# Fitting a nanobody to an Arc-like DNA binding domain

An arginine stands in the middle of this site, on a helix with isoleucines to one side of it and acidic residues to the other. The target is an Arc-like DNA binding domain-containing protein from Pseudomonadaceae, and the binder is a nanobody. All structures and binding effects here are predicted by computation, not measured at the bench.

Target sequence: MTTATKRKPAVRKAAHEDEKFVVRFPKGLRPQIAEAAKQAHRSMNAEIIIRMGRTLELEDEVFRLQRVIDQLLAANDEPSRSTGRPVQEIHA

Starting nanobody: QVQLVETGGGLVQPGGSLRLSCTASGFTSTIFYGTWYRQAPGKQRELVAVIILRSGITNYTDSVRGRFTISRDNTKNMVYLQMNSLKPEDTAVYYCNVEHNTSWGQGTQVTVSS

Numbering runs sequentially along each chain, without an antibody scheme. Both chains have an Arg54, the target's being that central arginine. Substitutions are always in the binder, and each trial is compared with the best design so far.

## Trial 1: Phe32Leu, Tyr33Asn, Thr35Ser

In CDR1, Phe32 lies against the target's Arg54, Glu57, Leu58 and Glu61, and Tyr33 against its Ile50 and Arg54. Thr35 grazes target Arg42 and Ile50. The variant is a poorer predicted binder, with no reliable placement on the target. Losing both rings may remove too much contact surface.

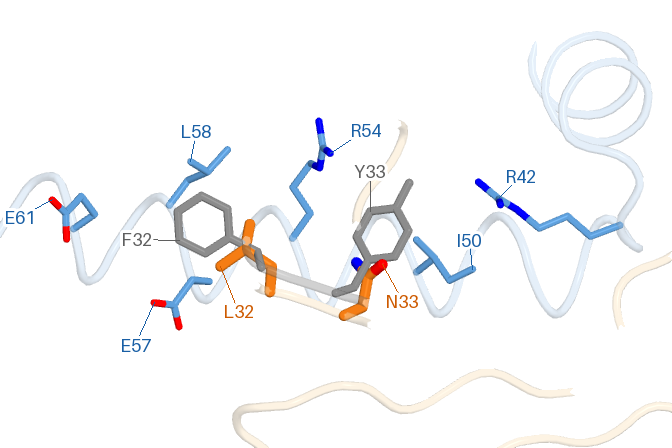
Phe32Leu and Tyr33Asn near target Ile50, Arg54 and Glu61, with old side chains gray, new ones orange and target residues blue. Only one of the repeated predictions is pictured each time, with dashes for its possible hydrogen bonds; the text follows the consensus of the predictions, so the two can differ.

## Trial 2: Ile52Arg, Asn59Tyr, His100Trp

In CDR2, Ile52 covers target Gly53 and Glu57, while Asn59 meets target Ile49. CDR3's His100 brushes the target's Arg42 and Arg54. These substitutions give a poorer predicted binder whose position is uncertain. All add bulk, so crowding is plausible.

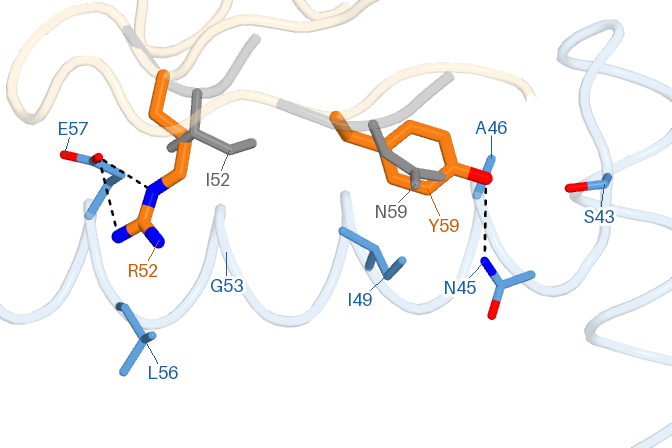
Ile52Arg and Asn59Tyr near target Ile49, Gly53 and Glu57.

## Trial 3: Phe32His

Phe32, which spans the target helix from Arg54 to Glu61, takes a smaller, polar ring. Predicted binding is about the same, and Phe32 stays. Histidine keeps the other contacts and hydrogen-bonds to target Glu61, but the binder's Arg54 loses its salt bridge to that glutamate. The gain and loss may cancel.

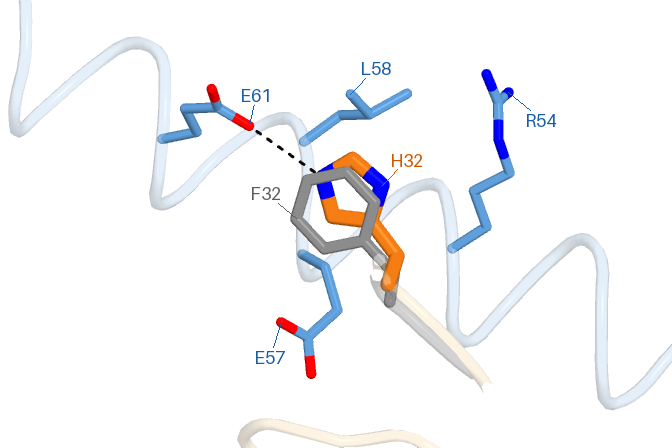
Phe32His beside target Arg54, Glu57, Leu58 and Glu61.

## Trial 4: Phe32Leu, Asn59Trp, His100Gln

Phe32 gives up its ring against the helix, Asn59 grows beside target Ile49, and the lightly engaged His100 becomes an amide. The result is a poorer predicted binder. No dependable arrangement emerges to show which substitution matters.

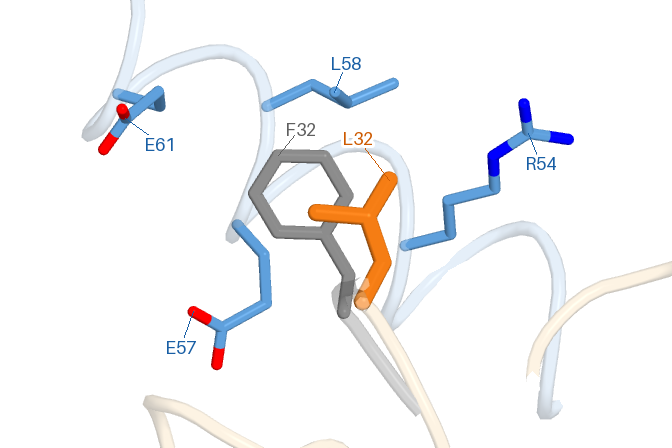
Phe32Leu beside target Arg54, Glu57, Leu58 and Glu61.

## Trial 5: Ile52Asn

Ile52, over target Gly53 and Glu57, becomes polar. This alone makes a poorer predicted binder, without a settled binding mode. Glycine leaves the helix surface exposed, and a nonpolar side chain probably covers it better.

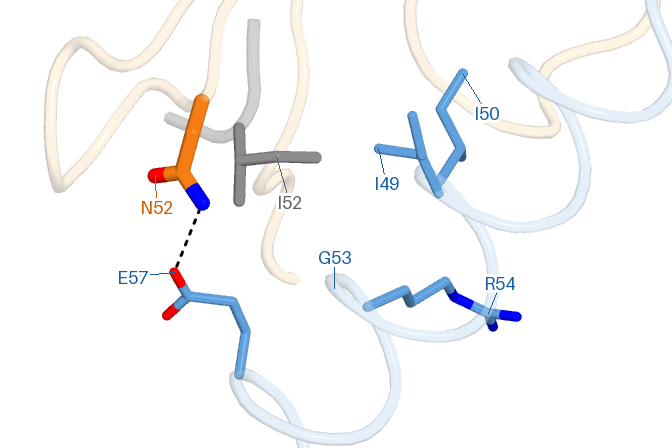
Ile52Asn near target Ile49, Ile50, Gly53 and Glu57.

## Trial 6: Phe32Tyr

A hydroxyl is added to the ring that touches target Arg54, Glu57, Leu58 and Glu61. The nanobody becomes a poorer predicted binder and cannot be placed with confidence. Since histidine is tolerated, extra length is a likelier problem than polarity.

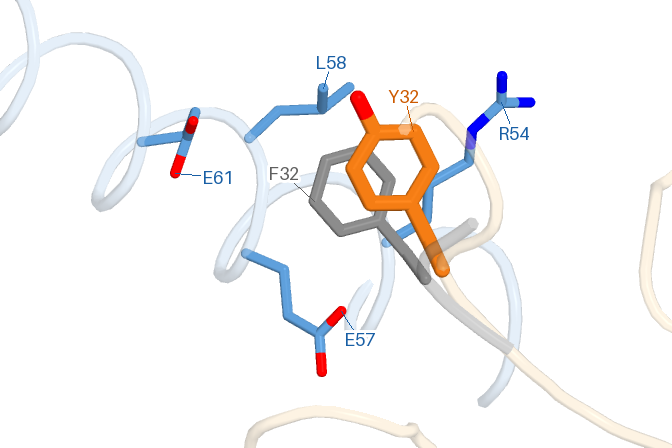
Phe32Tyr beside target Arg54, Glu57, Leu58 and Glu61.

## Trial 7: Tyr33Arg, Ile52Phe, Ser55Gln

Tyr33 rests on the target's Ile50 and Arg54, and Ile52 on its Gly53 and Glu57. Ser55 forms a backbone hydrogen bond with that glutamate. Together the substitutions yield a poorer predicted binder with an unresolved interface. Repulsion between the new Arg33 and target Arg54 is one possible cause.

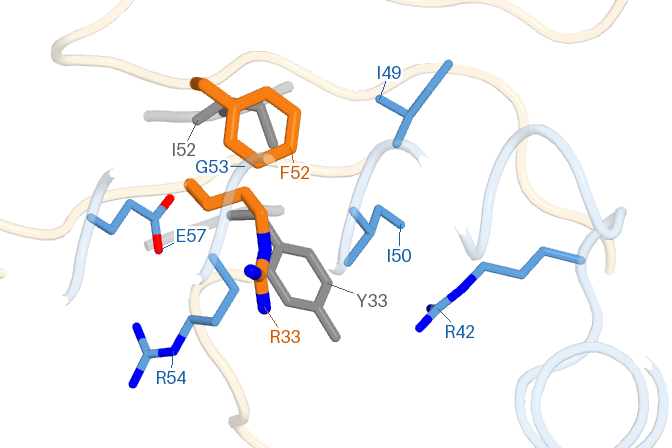
Ile52Phe and Tyr33Arg near target Ile50, Gly53, Arg54 and Glu57.

## Trial 8: Phe32Met, Ser55Tyr, Glu99Trp

Phe32 lines the helix, Ser55 bonds to target Glu57, and CDR3's Glu99 forms a salt bridge with target Arg54. This combination is a poorer predicted binder, and its orientation is doubtful. Losing the ring or the charge pair could explain it.

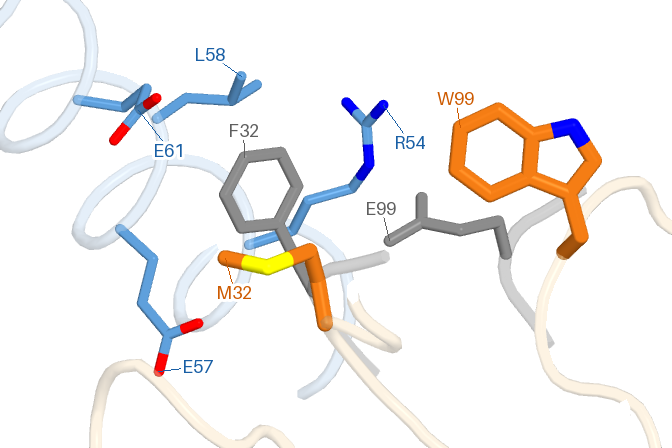
Phe32Met and Glu99Trp near target Arg54 and Glu61, with the variant laid onto the earlier design's pose.

## Trial 9: Tyr33Ser

Tyr33, against target Ile50 and Arg54, shrinks to serine. A poorer predicted binder results, with no trustworthy complex. Serine is probably too short to cover either residue.

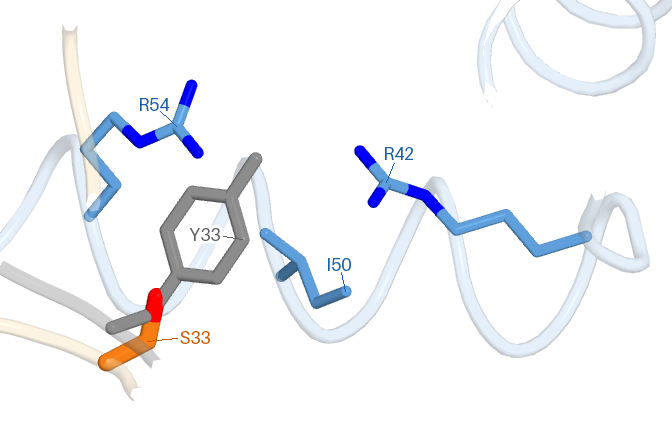
Tyr33Ser near target Arg42, Ile50 and Arg54.

## Trial 10: Glu99Phe

Glu99 lies along target Arg54 and pairs with its charge. With phenylalanine there, the design is a poorer predicted binder and its placement is unclear. A ring can stack on arginine, but apparently cannot replace this salt bridge.

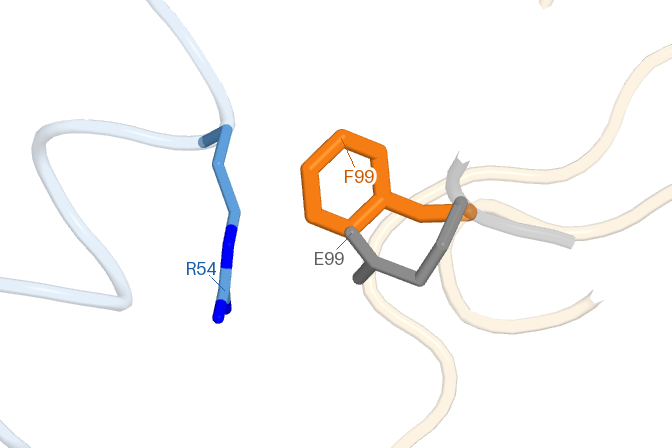
Glu99Phe beside target Arg54.

## Trial 11: Tyr33Phe, Val50Thr, Ile52Phe

Tyr33 contacts target Ile50 and Arg54, the binder's Val50 meets the same isoleucine, and Ile52 covers target Gly53 and Glu57. The variant is a far better predicted binder, and all three substitutions are carried forward.

Phe33 and Thr50 keep their predecessors' partners, while Phe52 also reaches target Ile49 and Ile50. Ser55 adds a hydrogen bond to target Glu57, and Asn59 draws away from target Ile49. The binder's Arg54 settles against target Glu61, though near the like-charged Arg64.

Broader nonpolar coverage may explain the gain, but no substitution is isolated. Phe52 also appears in trial 7, so it is no guarantee by itself.

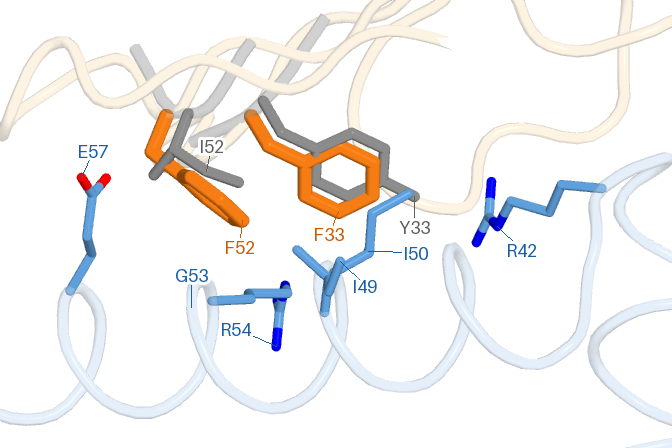
Ile52Phe and Tyr33Phe near target Ile49, Ile50, Gly53 and Arg54.

## Trial 12: Phe32Tyr, Phe52Trp, Asn59Tyr

Phe32 and Phe52 cover the target helix between Ile49 and Glu61, while Asn59 only skims target Ile49. Enlarging all three produces a far poorer predicted binder that lacks a convincing fit. Crowding seems likely, and Tyr32 is already unfavorable alone in trial 6.

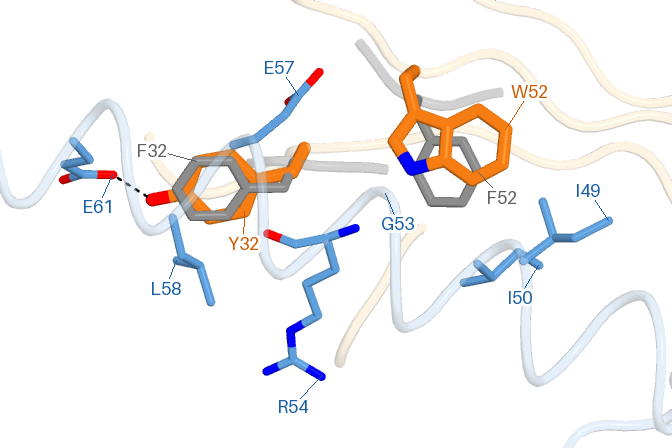
Phe52Trp and Phe32Tyr near target Ile49, Gly53, Arg54 and Glu61.

## Trial 13: Ser55Arg

Ser55 hydrogen-bonds to target Glu57, including through the backbone. Arginine here makes a better predicted binder and joins the best design so far. It retains the backbone bond, lies against target Leu56 and forms a salt bridge with target Asp60. Its reach and charge appear to suit this acidic stretch.

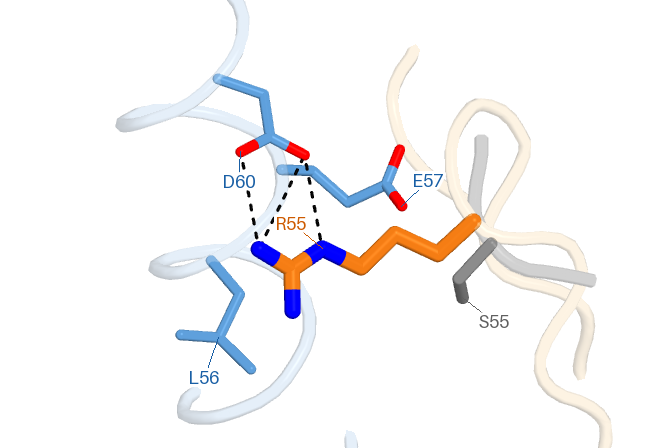
Ser55Arg beside target Leu56, Glu57 and Asp60.

## Trial 14: Thr30Ser

Thr30 in CDR1 makes only glancing contact with target Glu61. The variant is neither a better nor a poorer predicted binder to any clear degree, so Thr30 remains. Serine is just as peripheral, and although Glu99 loses some packing against target Arg54, this seems to cost little.

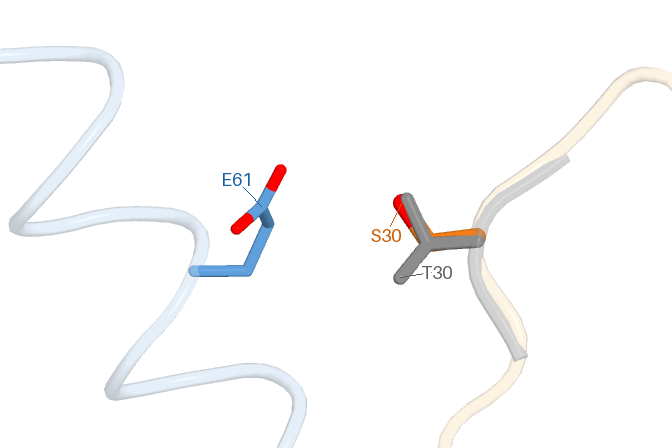
Thr30Ser near target Glu61.

## Trial 15: Phe33Ile, Thr35Gly, Thr50Lys

All three residues face target Ile50: Phe33 and Thr50 directly, Thr35 marginally. Phe33 also meets target Arg54. The outcome is a far poorer predicted binder with no well-defined complex. The missing ring, or a charge pushed against isoleucine, could be responsible.

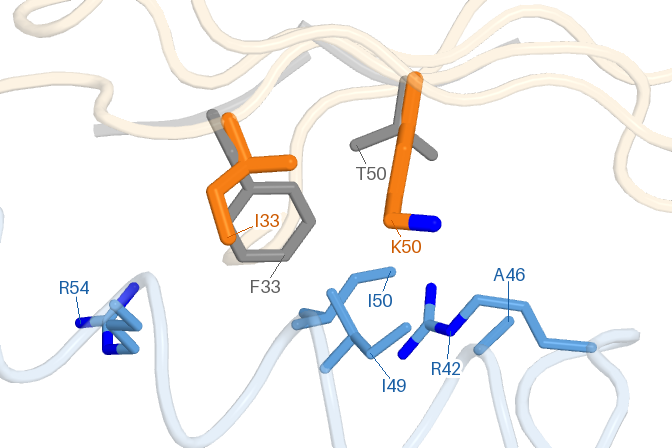
Phe33Ile and Thr50Lys near target Ala46, Ile49, Ile50 and Arg54.

## Trial 16: Phe33Met

Phe33, bridging target Ile50 and Arg54, becomes a flexible nonpolar chain. This substitution gives a far poorer predicted binder. Methionine still touches the isoleucine, but both it and Phe32 lose target Arg54. In the framework, Arg45 leaves target His41, while Leu47 gains a backbone hydrogen bond to it. A flat ring seems necessary to hold the central arginine.

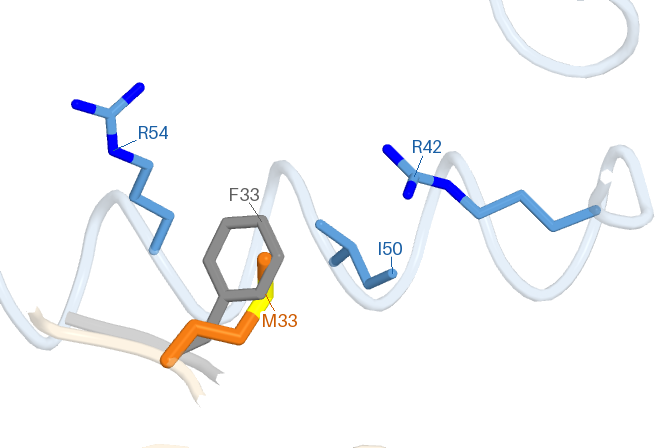
Phe33Met near target Arg42, Ile50 and Arg54.

## Trial 17: His100Asp

In the best design so far, His100 leans against target Arg51. With aspartate, the nanobody is a better predicted binder, and the substitution is kept. Asp100 forms a salt bridge with target Arg42, and Leu47 gains a backbone hydrogen bond to target His41. A negative charge probably complements this arginine-rich patch.

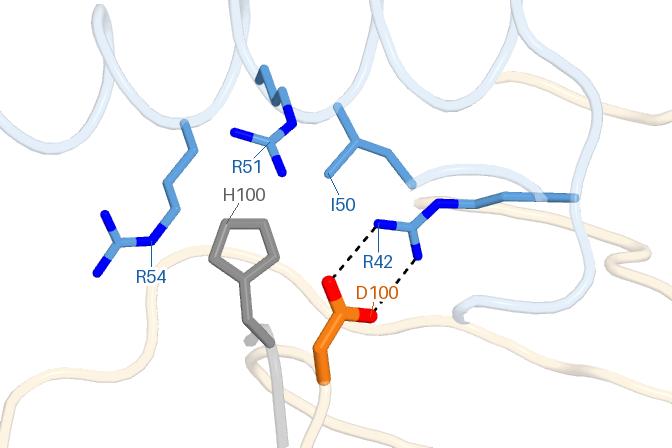
His100Asp near target Arg42, Arg51 and Arg54.

## The final design

The best design overall carries Tyr33Phe, Val50Thr, Ile52Phe, Ser55Arg and His100Asp. It is a far better predicted binder than the starting nanobody, with a confidently modelled interface.

Final sequence: QVQLVETGGGLVQPGGSLRLSCTASGFTSTIFFGTWYRQAPGKQRELVATIFLRRGITNYTDSVRGRFTISRDNTKNMVYLQMNSLKPEDTAVYYCNVEDNTSWGQGTQVTVSS

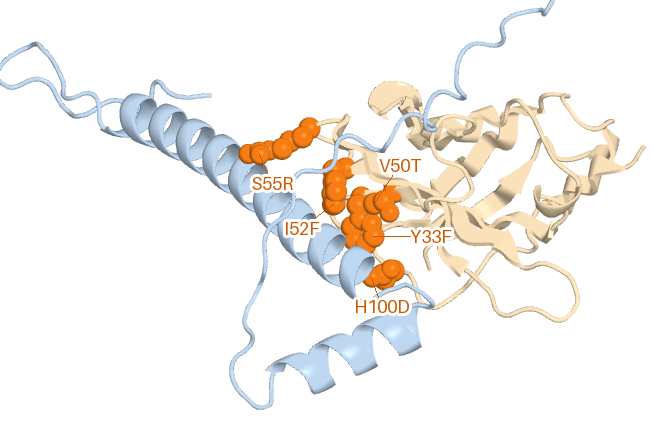
The final complex, with the target pale blue, the binder pale orange and side chains that differ from the start as orange spheres.

## What this target wants

The predictions favor an aromatic center. Binder positions 32 and 33 want rings against target Arg54: phenylalanine or histidine at 32, and phenylalanine at 33 in the best combination. Position 52 suits a nonpolar cover for target Ile49, Ile50 and Gly53, with a compact residue at binder position 50.

Around that center, they favor complementary charges. The binder's Glu99 and Asp100 pair with target Arg54 and Arg42, while its Arg54 and Arg55 pair with target Glu61 and Asp60. Framework residues Tyr37, Arg45 and Leu47, never varied here, hold the target's Ala40 to Arg42 segment.

The predictions argue against tyrosine at binder position 32, losing the ring at 33, asparagine at 52 and trading the acid at 99 for a ring. Bulky residues at 59 appear only in poorer combinations, so they deserve caution, though their own effect is unknown.